The target is the Aspartate/glutamate racemase family protein from Gammaproteobacteria; the sequence shown may be one domain of it.

Target sequence: MKTTGVIMLNTRFPRLVGDIGNPASFRGKVDYVKLEKSRVGNIVGPTIAMDLVEEILQAAIGLESRGAGLITTSCGFLGPVQSRVQARLGVPFIASSLALIPLLRTLHGGDSAIGVLTFDSRKLTPEHFCGNHSRQLAVAGIENGRELHRVISNDEEALNPVLALADVLQAADALTTNHPDLRCLLLECTNLSPYKPSLRKRSGLPVYDLVDTLNWLAGA
Starting binder, a 68-residue minibinder: MVSFKEIVRRIKEKVGDDPEDLLRFLVILSVYGYVNPFAPYSEETVEKILKMADEFKKKVDPERAAAQ

Predicted complex (target, then binder):
């Protein structure tokens, strides 16, 4: 099993088992590094400040030098740094589950078969898709929920998992109702991963995320 | 030369139709440099990929049995 290096946002909100920030979500060893200058508010948006990009680069290089065999981030909104960070590393780097889209479009018959669940659909732009964006991709976010978006946005120290689950299922229902041709769900936000079993049961669809991808690659 | 779509069809013949198993295998191939969805493949490369699919299936089948 390769060690997975995870570049974490500087956050305090609870991370349930299944979340990328919880070591129990991984089959192998995990090395965490915190981006001290990062907050949800300065990462989730259309641009990332260059000093923060440099902090990400140094964190990734440090993780590799400590023996990480693959490297990732805790936030899919870091997708825009994918190419720049990978260019500095000799091990695989995956900034976002949105990098899976080329494989998913082949497996499921096109971009219209893929439903993306994100943290905030109003803030997710084509640049976040690692070069894989198309207008056929269906997108919904948890921004209209009662609990999870607020807890993450405000970096609150408590999370009601029953209310958070309801928020995630609400977003998935909106996506599947408006897009009856969907054949799978892709979780852009790593904080949605704890709810994968419920999402599968509710939607009847395969559900893909970054955490499963990392566990598969670490064991290869 | 063999297309990516045809390689996926041949992989399904060895691994089965479970989309999670297929994605798992394809992710491993993609990250470690065996698969490019935009380029055709030589028959030699296809043969190597299909041997890897056989080995992947041998790994996945015991994992499922142990989980029951």
């Amino acid at each position: 099993m390769k060690t997975t290096g995870v570049i974490m946002l500087n956050t305090r909100f609870p991370r349930l088992v299944g979340d990328i920030g919880n070591p129990a979500s991984f089959r192998g060893k995990v090395d965490y590094v915190k981006l001290e200058k990062s907050r949800v508010g300065n990462i989730v948006g259309p641009t990332i400040a260059m000093d923060l990009v440099e902090e990400i680069l140094q964190a990734a290089i440090g993780l590799e030098s400590r023996g990480a065999g693959l490297i990732t981030t805790s936030c899919g909104f870091l997708g825009p740094v994918q190419s720049r960070v990978q260019a500095r590393l000799g091990v695989p780097f995956i900034a976002s589950s949105l990098a899976l889209i080329p494989l998913l479009r082949t497996l499921h018959g096109g971009d219209s078969a893929i439903g993306v669940l994100t943290f905030d659909s109003r803030k997710l732009t084509p640049e976040h898709f690692c070069g894989n964006h198309s207008r056929q991709l269906a997108v919904a976010g948890i921004e209209n929920g009662r609990e999870l978006h607020r807890v993450i946005s405000n970096d609150e120290e408590a999370l009601n998992p029953v209310l958070a689950l309801a928020d995630v299922l609400q977003a998935a229902d909106a996506l599947t109702t408006n897009h009856p041709d969907l054949r799978c769900l892709l979780l852009e936000c790593t904080n949605l991963s704890p709810y994968k079993p419920s999402l599968r049961k509710r939607s009847g669809l395969p559900v893909y995320d970054l955490v499963d991808t990392l566990n598969w690659l670490a064991g290869a | 030369m063999v297309s990516f779509k045809e390689i996926v069809r041949r992989i399904k013949e060895k691994v089965g139709d479970d989309p999670e198993d297929l994605l798992r295998f394809l992710v491993i191939l993609s990250v470690y440099g065996y698969v490019n969805p935009f380029a055709p493949y030589s028959e030699e490369t296809v043969e190597k990929i299909l041997k890897m699919a056989d080995e992947f299936k041998k790994k996945v089948d015991p994992e499922r049995a142990a989980a029951q």

The structures and the outcomes described here are both computed: each effect is a structure prediction model's judgement of the interface, and no experiment has confirmed any of them.

The first step made four edits to the starting binder: L23M, R24L, V31L and K59S. Predicted affinity was much lower, and the parent stayed as it was. In the parent, three of these residues sat on the binder's second helix. Leu23 filled a greasy pocket formed by the target's Leu103, Leu104, Leu107, Tyr208 and Trp216, Arg24 lay against Trp216 despite the nearby positive charge of the target's Arg27, and Val31 touched Pro92 and Leu217. Lys59, on the third helix, used its side chain to hydrogen-bond to the backbone of the target's Gly219. The model could not place the variant reliably, so its new contacts cannot be read. Serine is probably too short to replace the lysine's reach, but four edits came together and the loss cannot be assigned to one.

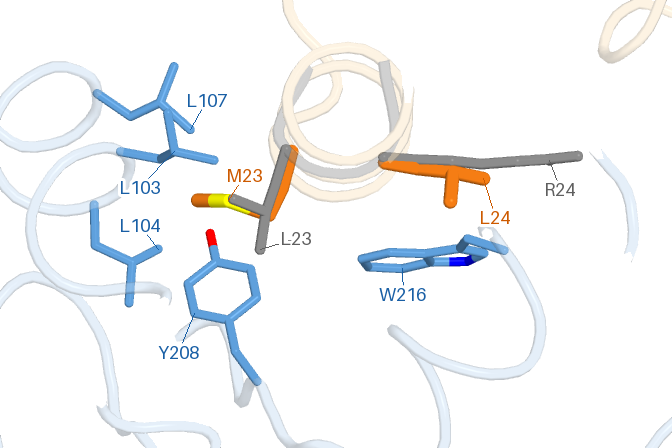
L23M and R24L, laid onto the parent's pose beside the target's Leu103, Leu104, Leu107, Tyr208 and Trp216, with the old side chains in gray, the new ones in orange and the target's residues in blue. Dashes in these pictures mark polar contacts in a single prediction; only those that persist from model to model count as bonds in the text.

The next step combined L26I with K59Y, and the model rated the design far less likely to bind. The parent was kept. Leu26, on the second helix, had rested against the target's Leu103 and Leu107, while Lys59 held its hydrogen bond to the backbone of Gly219. Again the model gave no dependable placement. Tyrosine is bulkier and more rigid than lysine, which may not suit the spot by Gly219, though L26I could equally be responsible.

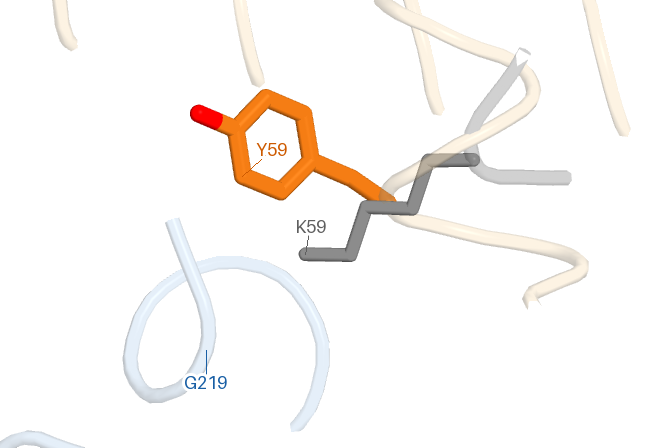
K59Y, laid onto the parent's pose beside the target's Gly219.

I28K and Y32F were then tried together on the same parent. Predicted binding was reduced, and neither edit was carried forward. Ile28 had covered the target's Ala220. Tyr32 had touched Lys2, Pro92, Leu217 and Ala220, and its side chain had hydrogen-bonded to the backbone of Leu217. Afterwards Lys28 only grazed Leu217, Gly219 and Ala220, and Phe32 kept no more than a light touch on Lys2. The unedited Lys59 also lost its bond to Gly219. Phenylalanine has no hydroxyl, so it could not have kept the tyrosine's hydrogen bond; that probably contributed, alongside the charge placed at position 28.

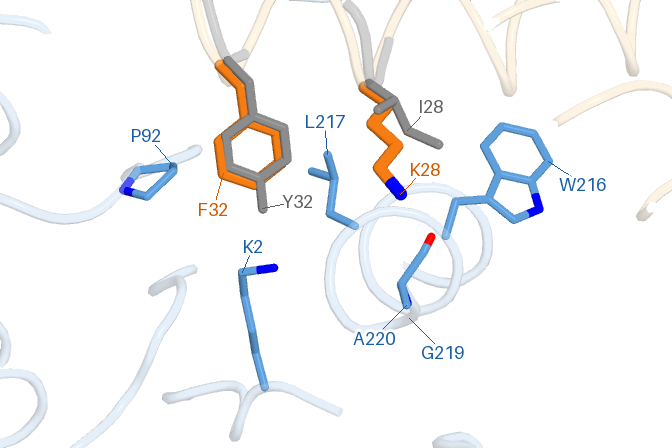
I28K and Y32F beside the target's Lys2, Pro92, Trp216, Leu217, Gly219 and Ala220.

F38A was a single edit in the loop after the second helix. The predicted effect was positive, so Ala38 became part of the parent. Neither the old phenylalanine nor the new alanine held a steady contact with the target. The one gain was next door, where the binder's Pro37 now met the target's Pro102. Removing a large aromatic side chain that was doing no work at the interface may have let the loop settle closer, but that is only an inference.

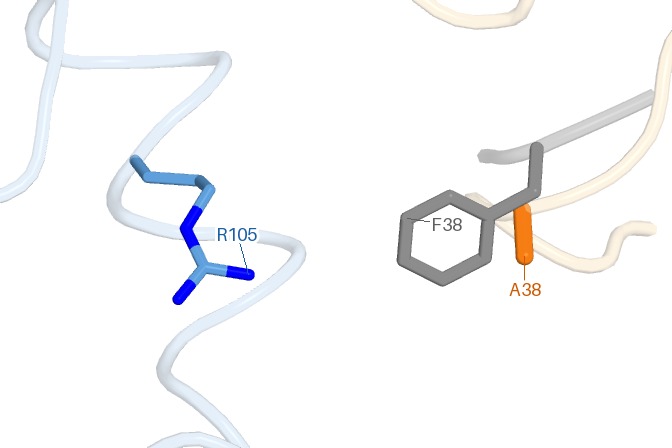
F38A beside the target's Arg105.

With Ala38 in place, the following step paired V8Q on the first helix with S30F on the second. Predicted affinity was much lower, and the parent did not change. Val8 had touched the target's Thr106; Gln8 made only slight contact with Leu107. Ser30 had grazed Leu103, whereas Phe30 pressed on Leu100, Pro102 and Leu103. Val27 also gained Trp216, and Val31 gained Ile94. Against those gains, Glu20 lost Trp216, Leu22 lost Leu107 and Leu23 lost Leu103. The large phenylalanine may have shifted the helix away from its better contacts, though the polar glutamine is an equally open suspect.

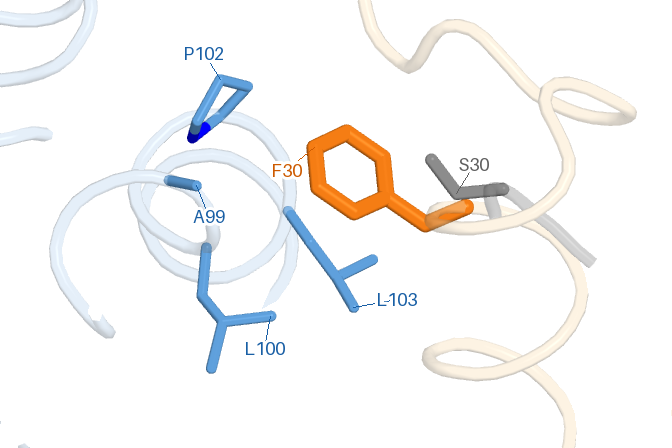
S30F beside the target's Ala99, Leu100, Pro102 and Leu103.

F4L came alone, on the first helix. By the model, the design was less likely to bind, and Phe4 was retained. The phenylalanine had reached both Leu103 and Thr106 of the target, while the leucine kept only Thr106. Leucine is smaller and lacks the aromatic ring, so the likeliest reading is that it covered less of the greasy surface around Leu103.

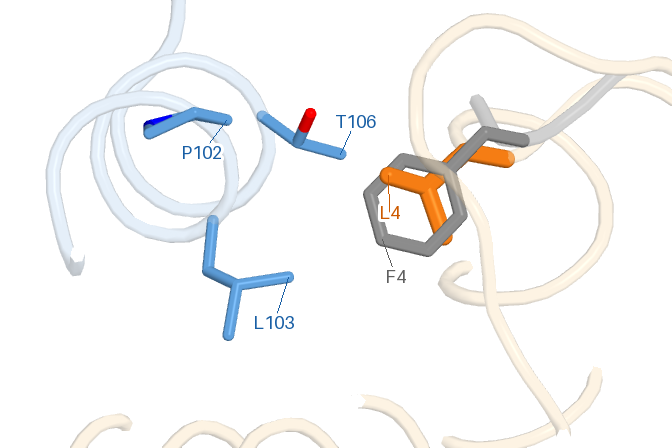
F4L beside the target's Pro102, Leu103 and Thr106.

V27T, on the second helix, was joined by Y34H in the loop that follows. Predicted affinity was higher, and both edits entered the parent. Val27 had touched the target's Leu103 and Leu217; Thr27 kept only Leu217. Position 34 had no steady contact with the target before or after. Tyr32 regained a contact with Ala220. On balance these contacts do not explain the improvement, and the two edits were not separated.

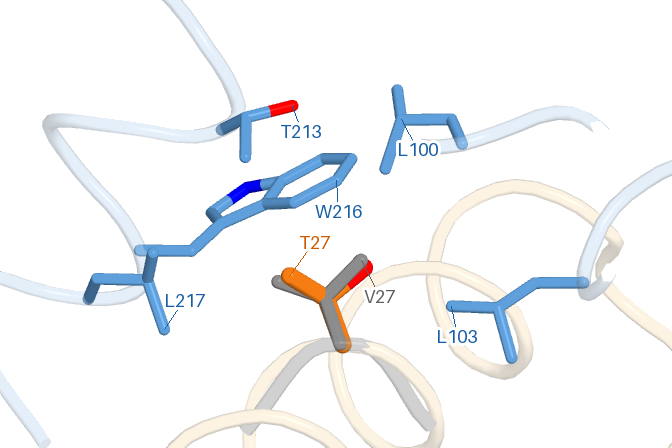
V27T beside the target's Leu100, Leu103, Thr213, Trp216 and Leu217.

R24Y was tested by itself against this updated parent. Predicted binding was reduced, so Arg24 stayed. This was despite a richer set of local contacts: Tyr24 touched the target's Tyr208, Asp212, Thr213 and Trp216, and its side chain hydrogen-bonded to the backbone of Asp209. The backbone of Pro19 also bonded to Tyr208, and Glu20 moved to Arg200 and Pro206. In exchange, Val8 lost Thr106, and both Glu20 and Leu23 lost Trp216. The bulky ring may have claimed space on Trp216 that its neighbors had been using.

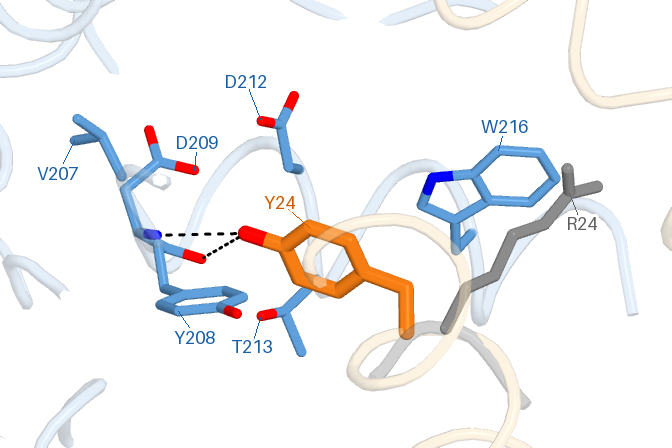
R24Y beside the target's Val207, Tyr208, Asp209, Asp212, Thr213 and Trp216.

R24Y then appeared again, this time with K59Q, on the same parent. The predicted effect was negative, and neither edit was kept. Tyr24 made the same contacts as before, and the same losses followed at Val8, Glu20 and Leu23. Glu20 again met Pro206, and its side chain now bonded to the backbone of Val207. Gln59 touched Trp216 but gave up the lysine's hydrogen bond to Gly219, perhaps because glutamine is shorter. Since R24Y had already lowered the prediction alone, this step shows only that K59Q did not rescue it.

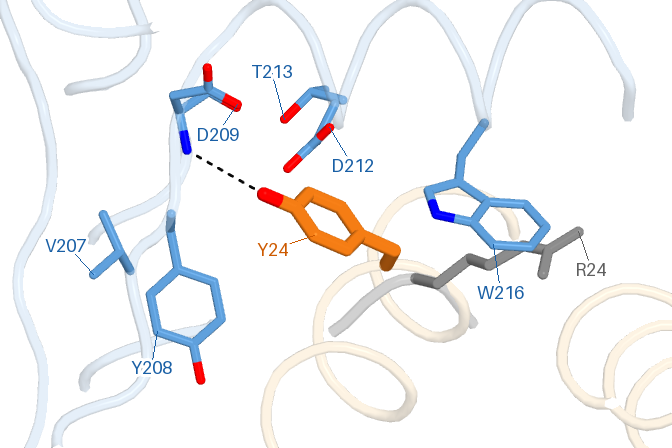
R24Y, from the design that also carried K59Q, beside the target's Val207, Tyr208, Asp209, Asp212, Thr213 and Trp216.

Four edits followed together: D17F, R24E, T27V and K58P. By the model, the design was far less likely to bind, and the parent stood. Asp17 and Lys58 had made no steady contact with the target. Arg24 had lain against Trp216, and Thr27 against Leu217. No trustworthy placement emerged, so the fate of those contacts is unknown. Proline tends to disrupt helices, and K58P put one within the third helix, right beside Lys59. That is a plausible cause, but not an isolated one.

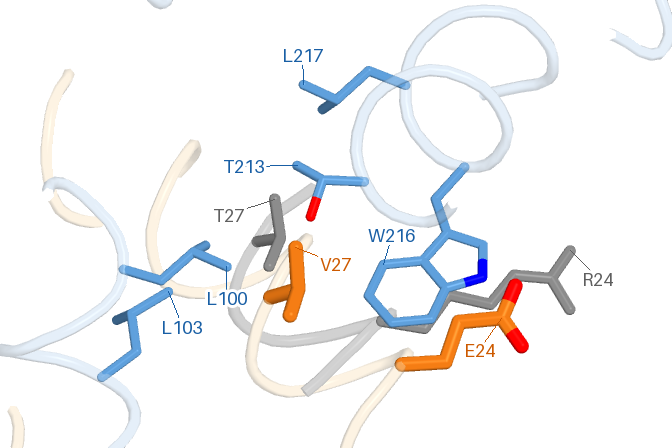
R24E and T27V, laid onto the parent's pose beside the target's Leu100, Leu103, Thr213, Trp216 and Leu217.

L26I and I28L rearranged the greasy side chains of the second helix without adding charge or polarity. Predicted affinity fell a long way, and the parent was unchanged. Leu26 had touched the target's Leu103, and Ile28 had covered Ala220. The model found no reliable arrangement for the variant. Both edits kept the same number of carbon atoms and changed only the branching, which suggests that shape matters here as well as greasiness; which of the two mattered more is unresolved.

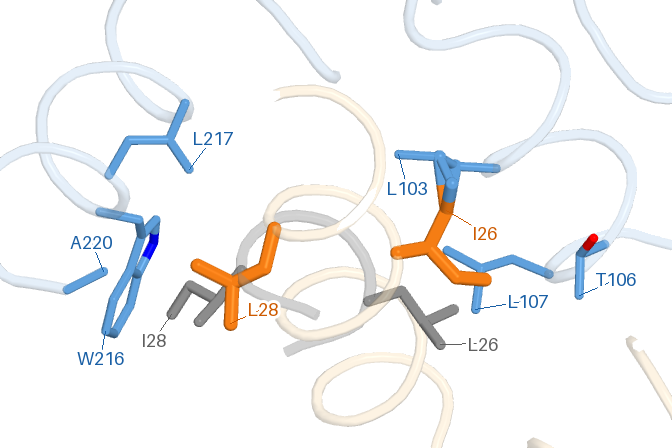
L26I and I28L beside the target's Leu103, Thr106, Leu107, Trp216, Leu217 and Ala220.

L22M and L23Y were the next pair, again on the second helix. Predicted binding was greatly reduced, and both leucines were retained. Met22 kept the contact with the target's Leu107. Tyr23 kept Leu103, Leu104, Tyr208 and Trp216, added Leu100 and Leu107, and formed a hydrogen bond to Thr213. Leu26, however, lost Leu103. More contacts did not mean a better prediction: the larger, more polar tyrosine may have fitted the pocket poorly, at its neighbor's expense.

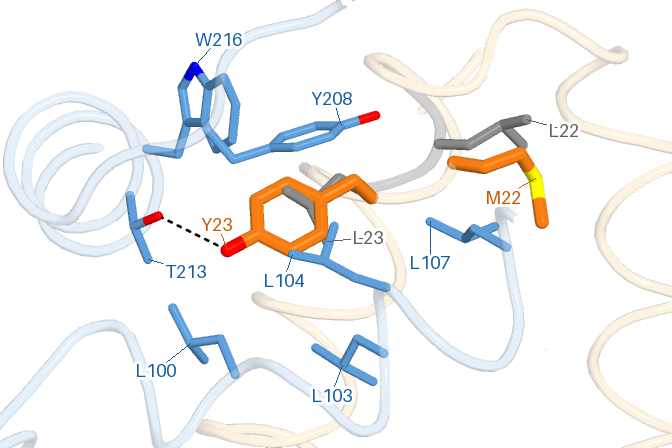
L22M and L23Y beside the target's Leu100, Leu103, Leu104, Leu107, Tyr208, Thr213 and Trp216.

L23I was paired with V31M. The design was less likely to bind, by the model, and the parent remained. Ile23 held all the contacts of Leu23 and added the target's Leu107. Met31 exchanged Pro92 for Ile94 while keeping Leu217. Arg24 was no longer close to the target's Arg27, which should have eased a repulsion. The contacts therefore do not account for the drop, and the two edits cannot be told apart.

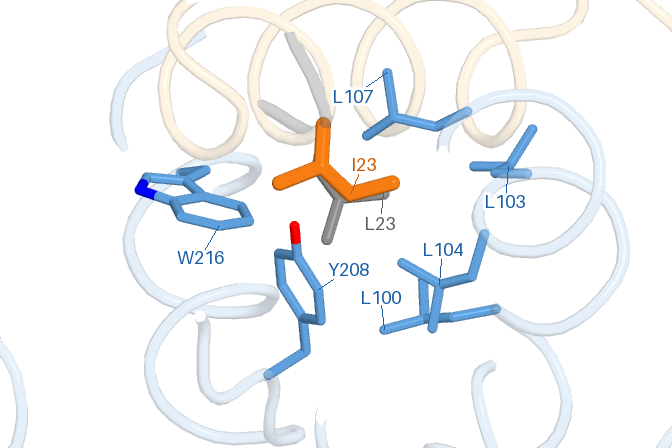
L23I beside the target's Leu100, Leu103, Leu104, Leu107, Tyr208 and Trp216.

S30Y, on the second helix, came with S42P in a loop. Predicted binding was improved, and both edits were carried forward. Ser30 and Tyr30 each touched the target's Leu103, and position 42 had no steady contact in either design. Arg24 also moved out of close range of the target's Arg27. Tyrosine offers Leu103 a larger surface than serine, which may have helped, but S42P could share the credit.

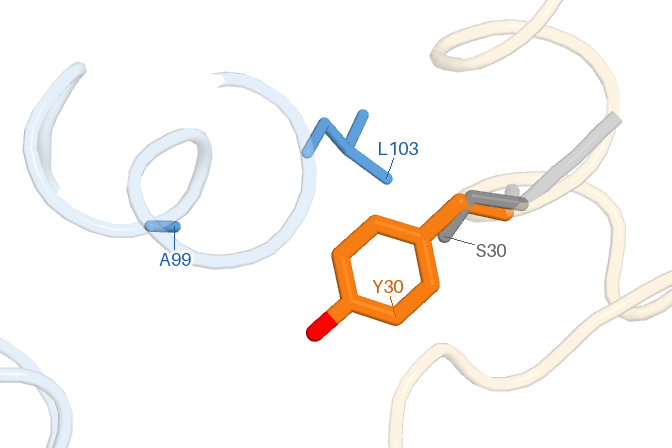
S30Y beside the target's Ala99 and Leu103.

Position 30 changed again in a step of four edits: Y30M, A39K, K51A and P62A. Predicted affinity was higher, and all four joined the parent. Met30 kept the contact with the target's Leu103, while Thr27 gained Leu100. Positions 39, 51 and 62 made no steady contact with the target before or after. Methionine is flexible and greasy, which suits a leucine, but the gain belongs to the group as a whole.

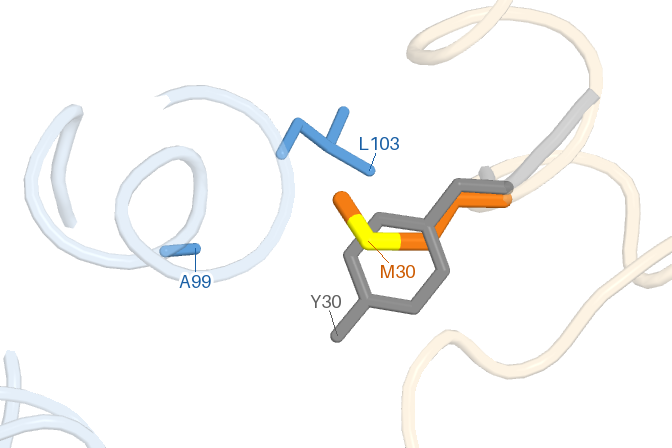
Y30M beside the target's Ala99 and Leu103.

V8Y and L23F enlarged two side chains, one on each of the first two helices. The predicted effect was strongly negative, and neither was kept. Tyr8 held the target's Thr106 and added Leu107, while Phe23 touched the same five residues as Leu23. The losses came elsewhere: Phe4 and Leu26 let go of Leu103, and Pro19 let go of His108. Extra bulk may have pushed the helices off their seat, with either edit a possible cause.

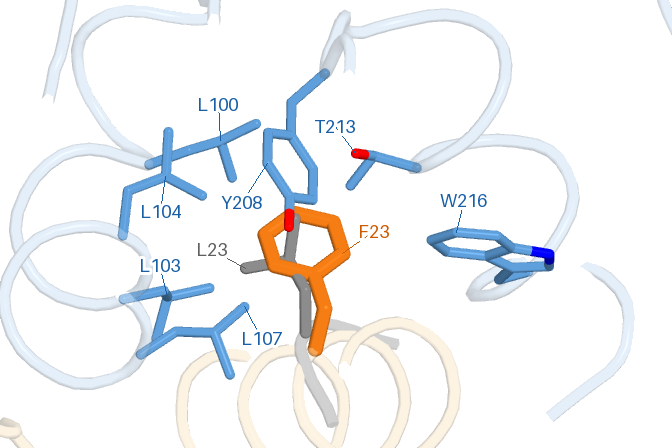
L23F beside the target's Leu100, Leu103, Leu104, Leu107, Tyr208, Thr213 and Trp216.

R24D stood alone. Predicted affinity was much lower, and Arg24 stayed. The arginine had lain against the target's Trp216, with the like charge of Arg27 close by. An acidic residue might have been expected to welcome Arg27, yet the model could no longer place the binder dependably. Aspartate is much shorter than arginine, so it probably could not cover Trp216 in the same way.

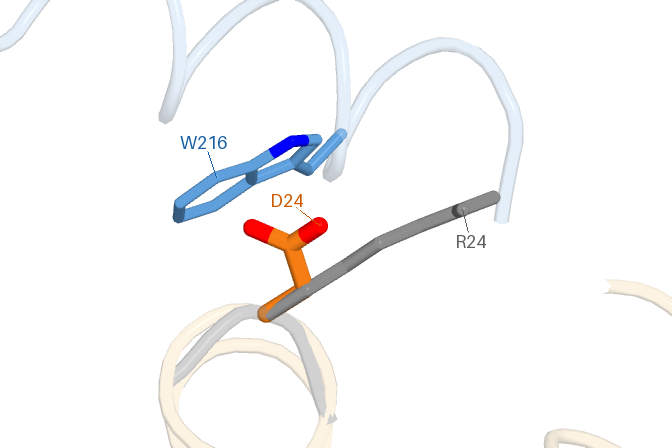
R24D, laid onto the parent's pose beside the target's Trp216.

L23Y returned, now with I28E. The model rated this design far less likely to bind, and the parent held. Tyr23 kept Leu104, Leu107 and Tyr208 and bonded to Thr213, but lost Leu103 and Trp216. Glu28 still touched Ala220, and Thr27 lost Leu100. Placing a negative charge against a greasy alanine is probably unfavorable, though the edit at position 23 clouds the verdict.

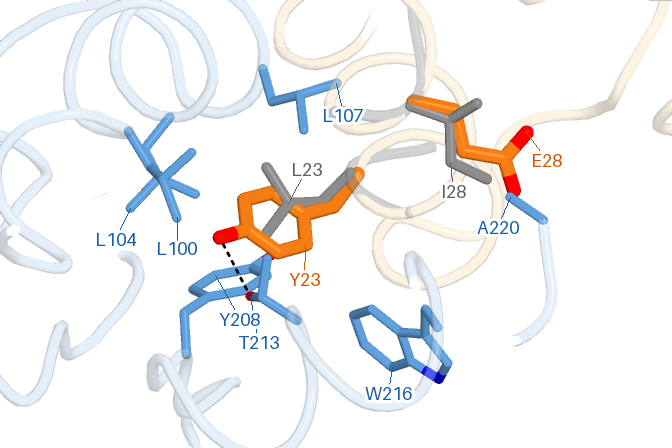
L23Y and I28E beside the target's Leu100, Leu104, Leu107, Tyr208, Thr213, Trp216 and Ala220.

The overall best was therefore the parent left by the step that introduced Y30M. Relative to the start it carried V27T, S30M, Y34H, F38A, A39K, S42P, K51A and P62A. Its predicted affinity was far higher than the starting binder's, and the model placed its interface with confidence.

Final binder: MVSFKEIVRRIKEKVGDDPEDLLRFLTILMVYGHVNPAKPYPEETVEKILAMADEFKKKVDAERAAAQ

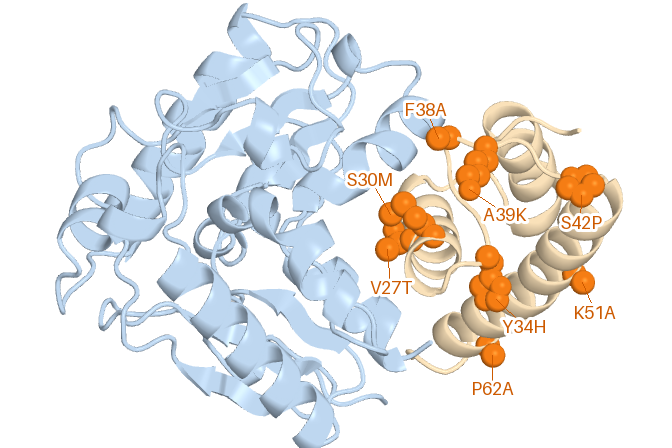
The whole final complex, with the target in pale blue, the binder in pale orange, and the side chains that differ from the start as orange spheres.

The predictions favored a binder whose second helix presents a greasy face to the target's Leu103, Leu104, Leu107, Trp216 and Leu217. Leu23 was the center of that face. Methionine, isoleucine, phenylalanine and tyrosine all appeared there in designs that scored worse, always with other edits, so leucine is the safe choice rather than a proven requirement. Leu26 and Ile28 also deserve to be kept: no design that changed either one improved, and charge at position 28 looks especially doubtful. Val31 and Val8 call for similar caution.

Phe4 has firmer support, since leucine alone lowered the prediction. So does Arg24, where tyrosine and aspartate each failed alone; the nearby Arg27 is not a good enough reason to put an acid there. Tyr32 and Lys59 should keep side chains able to hydrogen-bond to the backbones of Leu217 and Gly219, although their replacements were never tested alone.

There was more freedom at the edges. Position 30 accepted tyrosine and then methionine near Leu103, while phenylalanine appeared only in a failed pair. Threonine at position 27 came in with an improvement. Trimming Phe38 to alanine helped by itself, which makes idle aromatic bulk in that loop worth avoiding. Above all, the predictions advise against judging an edit by its number of new contacts: tyrosine at positions 23 and 24 gained several, and the designs still fared worse.